# Redesigning a minibinder against 5-carboxymethyl-2-hydroxymuconate isomerase

The target is 5-carboxymethyl-2-hydroxymuconate isomerase from Gammaproteobacteria, possibly a single domain of the protein. Its site combines helices and loops, offering hydrophobic side chains, exposed backbone and charged residues.

Target sequence: MPHFIMEYSANLDDDLDIPSLFEKLNETAIATGVFPIGGIRTRAVRCEHFRVGEGDPENTFVHLTAKVGAGREPEVLKAASDKVFETFTEQLQPIFDRRYMSIGFEMIELHPERNYRKNNIHEKIAKMKNDA

Starting binder, a helical design of 78 residues: PSLEEQLKAALKDVKKRKKEVRKKLKKKKGKKKSSPKLDTELNDIDEFIEIAEYNLEMLAKGEGEKEAKYFLAYYYSQ

Predicted starting complex, target first:
């Protein structure tokens, strides 16, 4: 289970290719070897109202939050977070080269007990492997 | 044992536990009761299976030894 939540300033509407960015982010998450494909949920939140830095309306931001299940070693999470941020900035670099842009990322662990999950996508994925 | 052998052993263990949890969930469903704890446990078992299977695929390609070691350390710490 990871949640990837991308908040972005609305003035990036014409710059972001969100489906392509999310495909790359999810591929990277799987490639870390510590996130289950059937548990990955990636989404964007468009921020219509925002202020960045000194308040120039041309300033942009994108912030990615990864909410992950608790219990992995800090070194494992750090390695995974490094890979995710590397992909995130690599994909955003063409925009960063053209615009004033603040890019941020944080990986946080969810509460070990007060975190509930019910998910039948895992069964669908298991069936796909048996049918392949 | 090799990393591949350890991952296969872990998969066997969690698949056995999966059957036990599914039986308990089926019994509660027959009584029209819910169990958020068992739902979460089943989800977590399925997540371990997916990760273990991915790591086995990578090891078969000669890749991902570090990631497989991290997963096994995590699994056995549970």

All structures and binding effects described here are computed, not measured. Each round makes substitutions in the current lead, the best binder so far, and is judged against it.

## Round 1: Y70W

Binder Tyr70, on helix 3, rests against target Val76. With Y70W, predicted binding is essentially unchanged, so the starting design stays. Tryptophan also reaches target Ala79, apparently to little benefit.

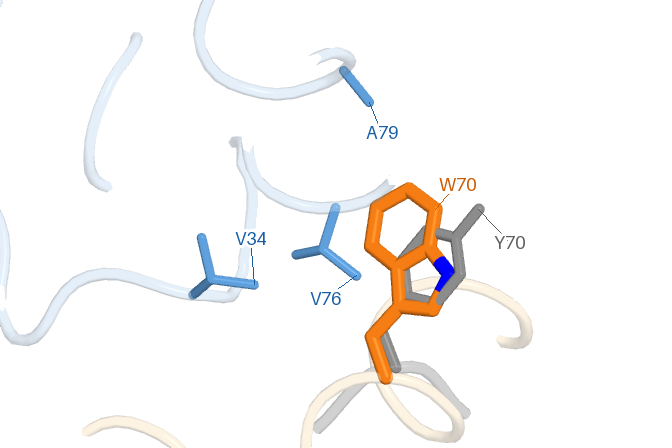
Y70W beside target Val76 and Ala79, with the old side chain gray, the new one orange and target residues blue. Only one of the repeated predictions is pictured each time, with dashes for its possible hydrogen bonds; the text follows the consensus of the predictions, so the two can differ.

## Round 2: D46S and I51M

On helix 2, D46S replaces an aspartate touching target His122, and I51M an isoleucine covering target Val34, Phe35 and Pro36. The predicted effect is positive, and both enter the current lead. Each keeps its partners, while binder Glu50 gains target Ile37 and binder Glu67 loses target Gly33. Flexible methionine may fit the hydrophobic loop better, but neither substitution is tested alone.

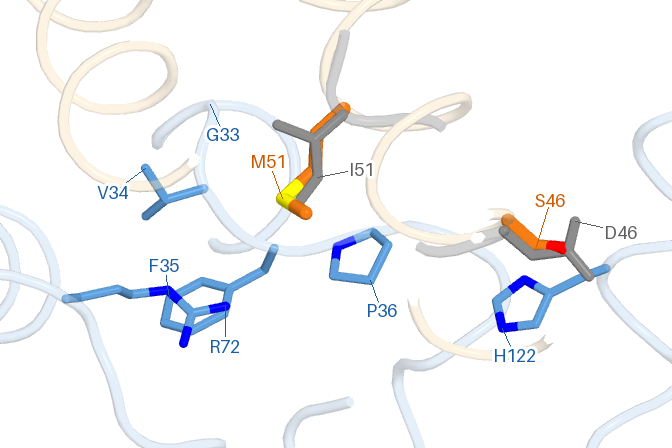
D46S and I51M with target Val34, Phe35, Pro36 and His122.

## Round 3: Y74Q and S77H

Y74Q removes a ring lying against target Gly71 and Arg72, while S77H replaces a serine grazing Gly71. Predicted binding is much weaker, and the pair is discarded. Glutamine retains only Arg72, and histidine finds no lasting partner. Lost aromatic packing is a plausible cause.

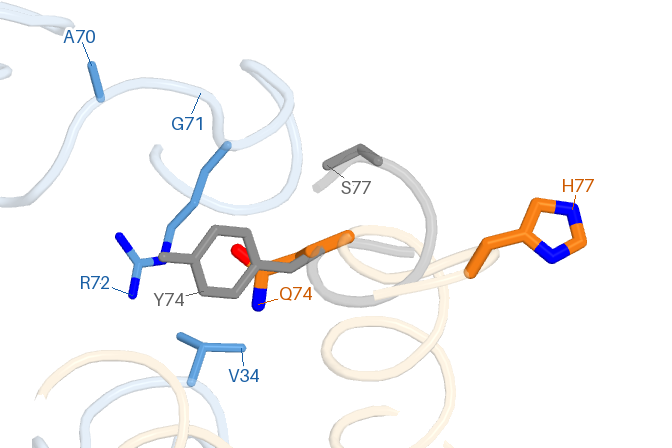
Y74Q and S77H near target Gly71 and Arg72.

## Round 4: E67Q and Y70L

E67Q neutralizes a glutamate that touches target Thr32 and pairs with Lys83; Y70L replaces the ring on target Val76 and Ala79. Their predicted effect is negative, so neither is kept. The salt bridge and Ala79 contact disappear, as does binder Asn55's hydrogen bond to target Gly33. Any of these losses could contribute.

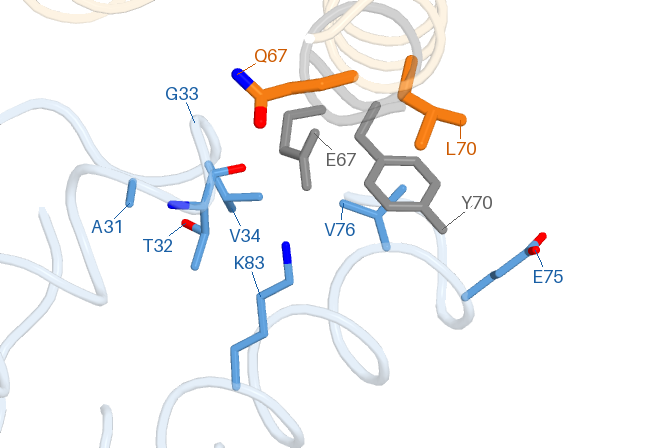
E67Q and Y70L with target Thr32, Gly33, Val76 and Lys83.

## Round 5: E47S and A73S

E47S shortens a glutamate that contacts target Met1, Pro36 and His122 and hydrogen-bonds to Met1's backbone. A73S changes an alanine with no stable partner. Predicted binding is stronger, and both are carried forward.

Binder Ser47 keeps Pro36 and hydrogen-bonds to His122, while Ser73 only brushes target Glu73. Binder Lys18, Thr40 and Gln78 gain contacts with target Glu123, Arg117 and Gly71, respectively. A smaller residue at 47 may let the binder settle more closely.

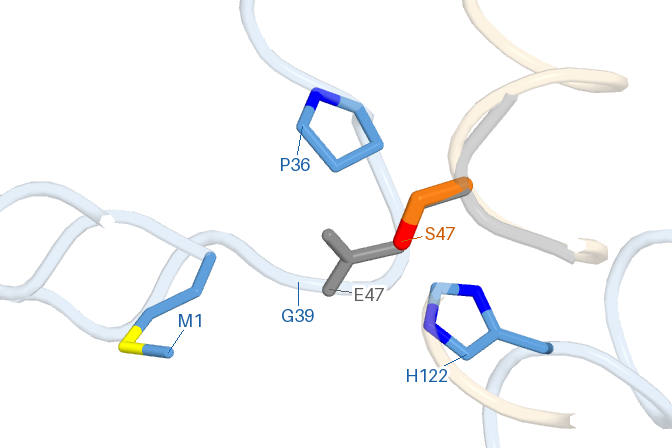
E47S among target Met1, Pro36 and His122.

## Round 6: Y54F and S77V

Y54F removes the hydroxyl from a tyrosine on target Ile30 and Ala31, and S77V replaces the serine skimming target Gly71. The predicted effect is strongly negative; both are dropped. Phenylalanine keeps the packing and adds target Gly33, while valine has no steady partner. Binder Glu57 loses its salt bridge to target Lys129, and binder Gln78 its bond to Gly71. These contacts do not reveal which substitution is responsible.

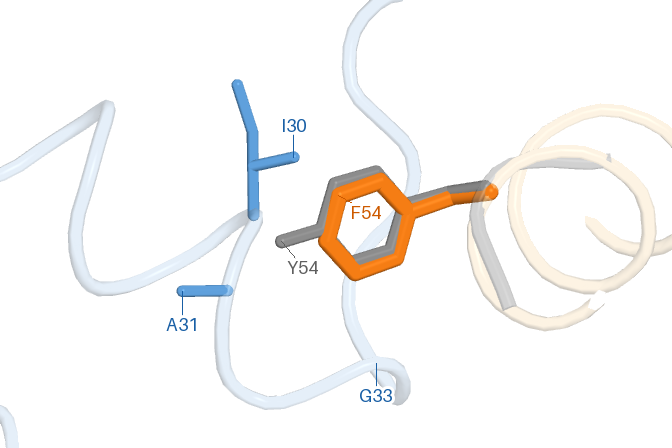
Y54F beside target Ile30, Ala31 and Gly33.

## Round 7: N43Q and F71W

N43Q lengthens an asparagine that lies against target Arg117 and hydrogen-bonds to His122. F71W enlarges a ring in marginal contact with target Gly33 and Val34. Predicted binding is far weaker, and the current lead stands. The variant cannot be placed reliably on the target, so crowding by either larger residue is only a guess.

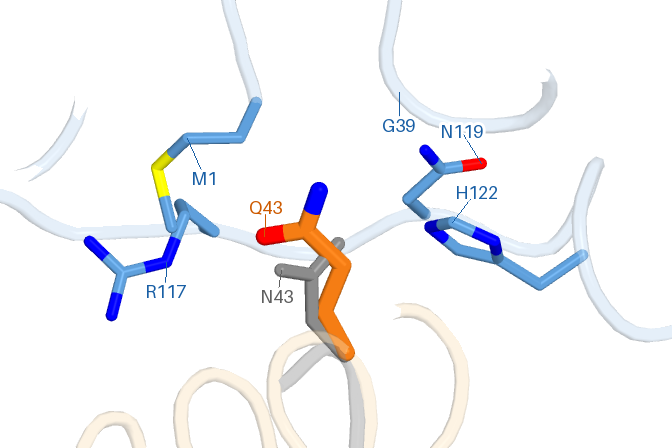
N43Q with target Arg117, Asn119 and His122.

## Round 8: Y70N

Y70N removes a ring now touching target Glu75, Val76 and Ala79. The predicted effect is neutral, and tyrosine stays. Asparagine contacts only Val76, suggesting that the wider packing adds little in this design.

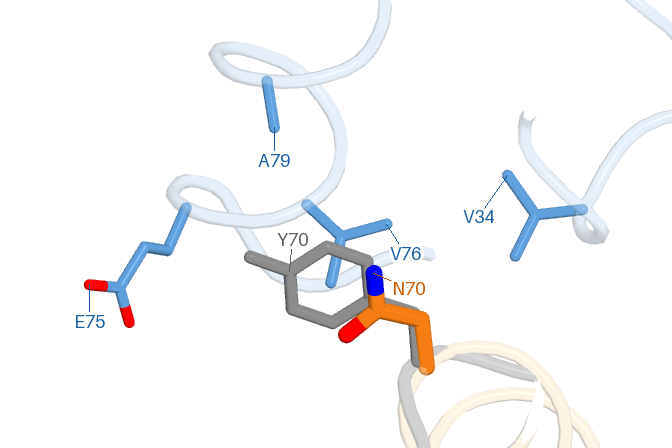
Y70N near target Glu75, Val76 and Ala79.

## Round 9: N43S and Y54R

N43S shortens the residue meeting target Arg117 and His122, while Y54R replaces the ring on target Ile30 and Ala31. Predicted binding is much weaker, so the pair is rejected. Serine keeps Arg117 but loses the His122 hydrogen bond, as does binder Ser47, and arginine retains only Ile30. Both the lost bonds and a charge on a hydrophobic patch could be costly.

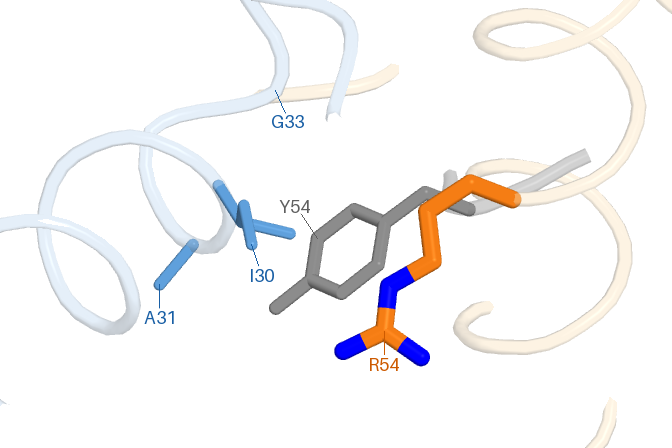
Y54R beside target Ile30 and Ala31.

## Round 10: R22K

Binder Arg22, on helix 1, only just reaches target Glu123. R22K leaves predicted binding about the same and is not adopted. Lysine forms a salt bridge with Glu123, perhaps too exposed to water to matter much.

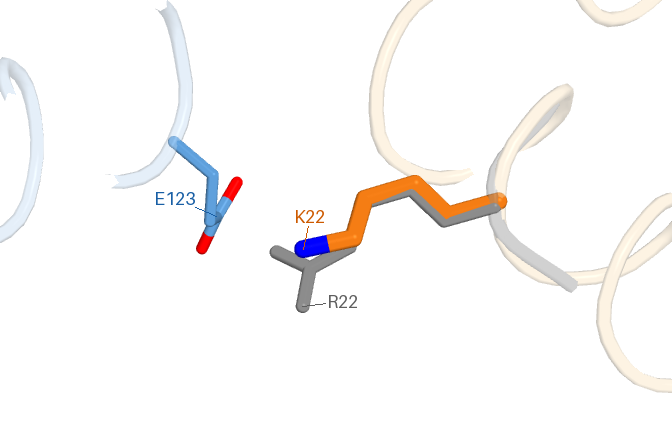
R22K with target Glu123.

## Round 11: K18R

K18R replaces a lysine salt-bridged to target Glu123. The predicted effect is negligible, and lysine remains. Arginine gives up the bridge and grazes target Ala126, again suggesting that pairing with Glu123 is dispensable.

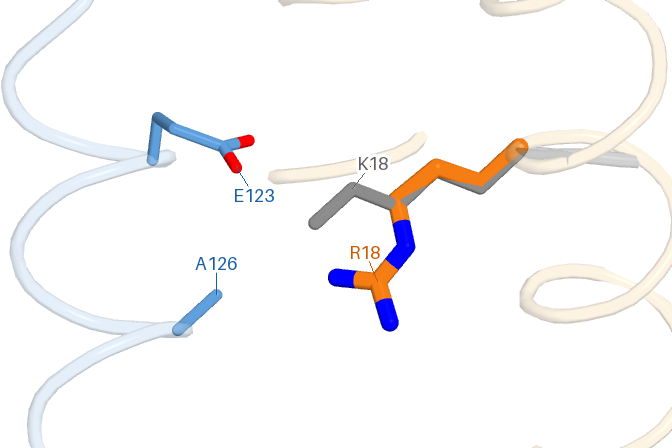
K18R near target Glu123 and Ala126.

## Round 12: N43R

N43R alone replaces the asparagine contacting target Arg117 and His122. A large negative predicted effect rules it out. No reliable binding arrangement emerges, although a long, positive side chain would plausibly crowd and repel Arg117.

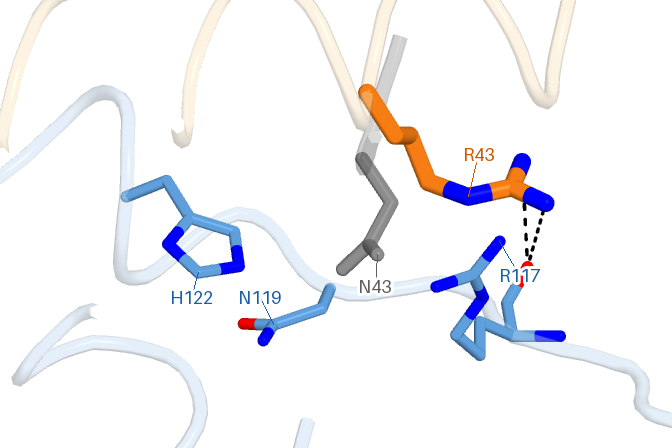
N43R with target Arg117, Asn119 and His122.

## Round 13: D44N and N55S

D44N neutralizes an aspartate paired with target Arg117, and N55S shortens an asparagine hydrogen-bonded to the backbone of target Gly33. Predicted binding is far weaker; neither is retained. The salt bridge becomes a hydrogen bond, and serine makes no lasting contact. Helix 2 probably loosens at both places, though their shares are unknown.

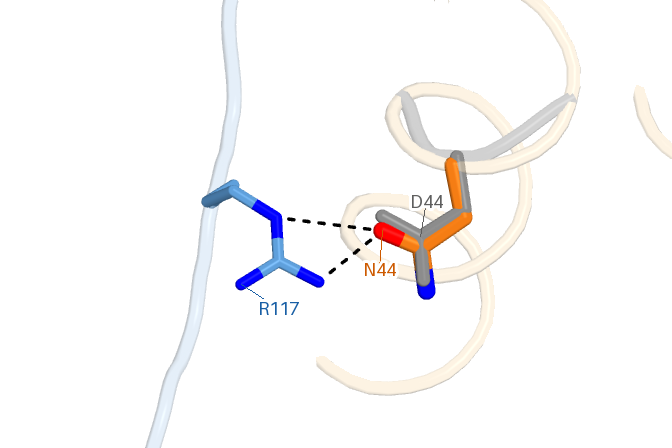
D44N beside target Arg117.

## Round 14: N43D

N43D puts an acid in place of the amide touching target Arg117 and His122. Predicted binding is stronger, making this the current lead. Aspartate preserves the Arg117 packing and His122 hydrogen bond and adds a salt bridge to Arg117, although binder Ser47 loses its own bond to His122. Because size hardly changes, complementary charge is the likely benefit.

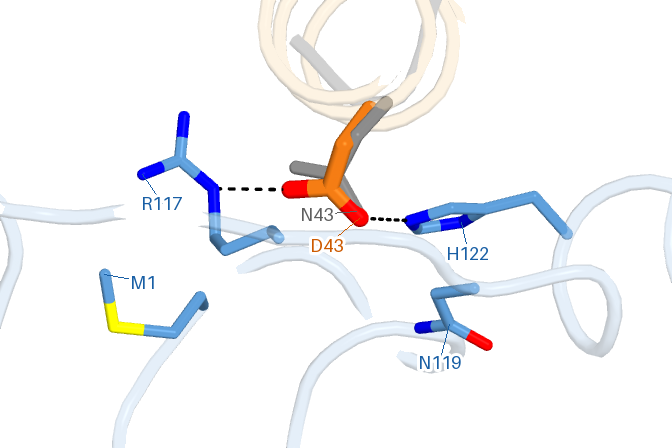
N43D with target Arg117, Asn119 and His122.

## Round 15: S47E and Y70N

S47E restores glutamate where serine touches target Pro36. Y70N removes a tyrosine that covers target Glu75, Val76 and Ala79 and now hydrogen-bonds to Glu75. The predicted effect is strongly negative, and both are discarded.

Glutamate regains target Met1 and His122, but binder Glu50 loses its packing and backbone hydrogen bond with target Ile37. Asparagine keeps only Val76. Y70N was neutral earlier, which points toward S47E, though tyrosine may matter more now.

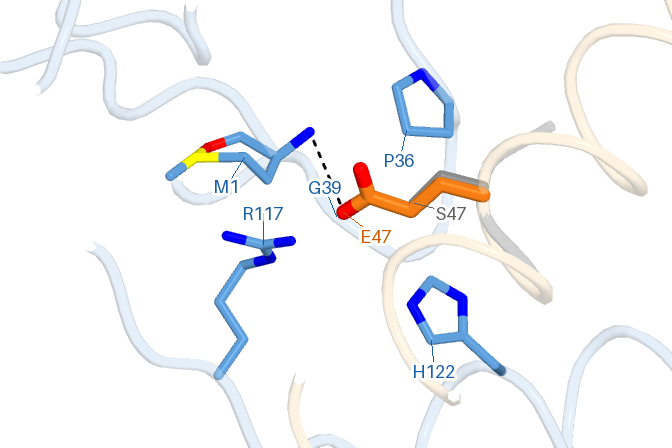
S47E among target Met1, Pro36 and His122.

## Round 16: N55F

N55F replaces the amide bonded to the backbone of target Gly33. Predicted binding is much weaker, so asparagine stays. Phenylalanine touches Gly33 but cannot supply the hydrogen bond, and binder Glu50 loses target Pro36 and Ile37. New contacts elsewhere apparently fail to compensate.

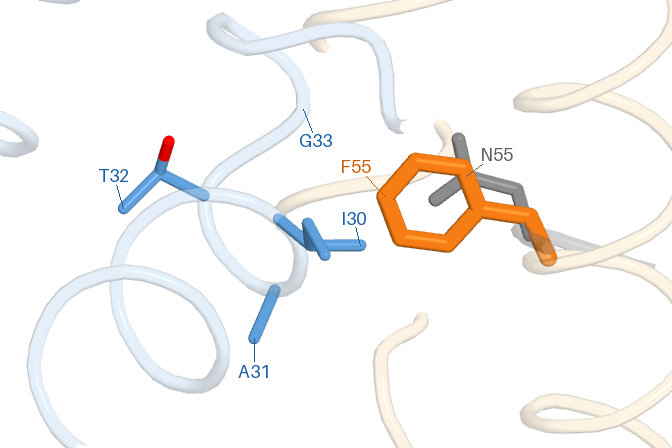
N55F beside target Thr32 and Gly33.

## Round 17: R22K

R22K returns, with binder Arg22 now salt-bridged to target Glu123. Predicted binding hardly changes, and arginine is kept. Lysine has no stable partner this time, so losing the bridge seems as unimportant as gaining it.

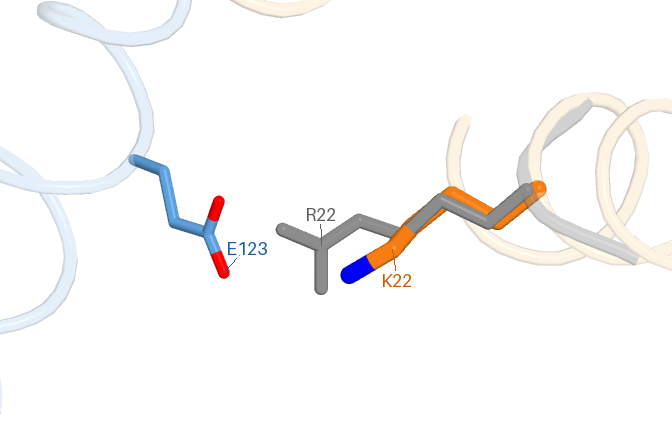
R22K near target Glu123.

## Round 18: K16A and S47E

K16A removes a helix 1 lysine with no steady target contact, while S47E replaces the serine on target Pro36. The predicted effect is negative, leaving the current lead in place. Alanine also lacks a partner; glutamate again reaches target Met1 and His122, while binder Glu50 loses target Ile125. S47E is the likelier cause, perhaps by disturbing Glu50.

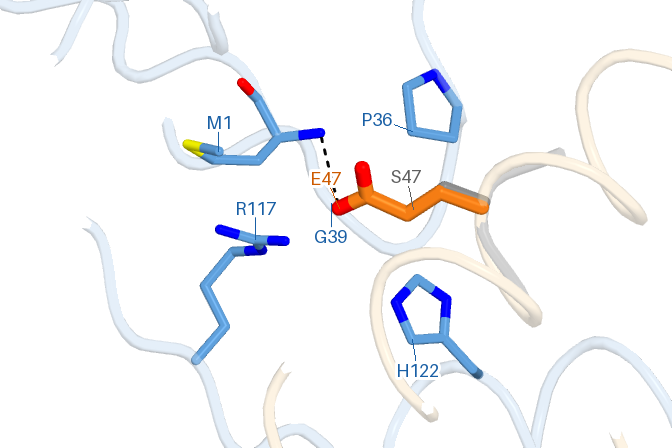
S47E with target Met1, Pro36 and His122.

## The final design

The best design comes from round 14 and carries N43D, D46S, E47S, I51M and A73S. Its interface is confidently modelled, and its predicted binding is much stronger than the starting binder's.

Final sequence: PSLEEQLKAALKDVKKRKKEVRKKLKKKKGKKKSSPKLDTELDDISSFIEMAEYNLEMLAKGEGEKEAKYFLSYYYSQ

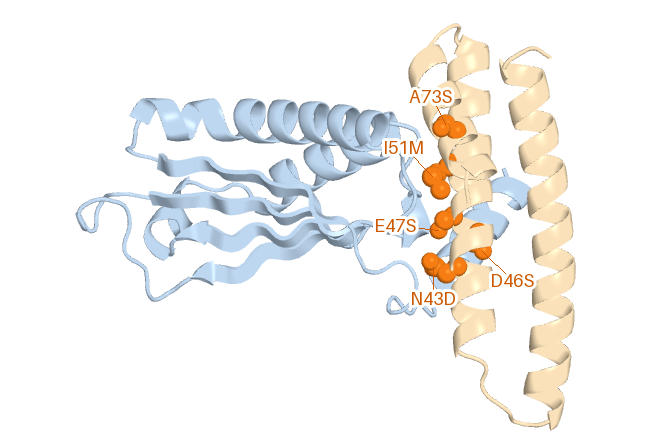
The final complex, with the target pale blue, the binder pale orange and side chains differing from the start as orange spheres.

## What this target wants from a binder

The predictions favor an interface carried by binder helix 2. Short acids at positions 43 and 44 pair with target Arg117. Serines at 46 and 47 and methionine at 51, each adopted as part of a pair, suit the surface around target His122 and Val34 to Pro36. Binder Glu50, never substituted, hydrogen-bonds to the backbone of target Ile37 and Gly38, and the amide of binder Asn55 to that of Gly33.

The predictions also favor keeping binder Tyr54 on target Ile30 and Ala31, binder Glu67 at target Lys83, and binder Tyr74 on target Gly71 and Arg72, although this evidence comes from paired substitutions. Binder positions 18, 22 and 70 tolerate the single changes tried. The choices to avoid are arginine at 43, phenylalanine at 55 and probably glutamate at 47.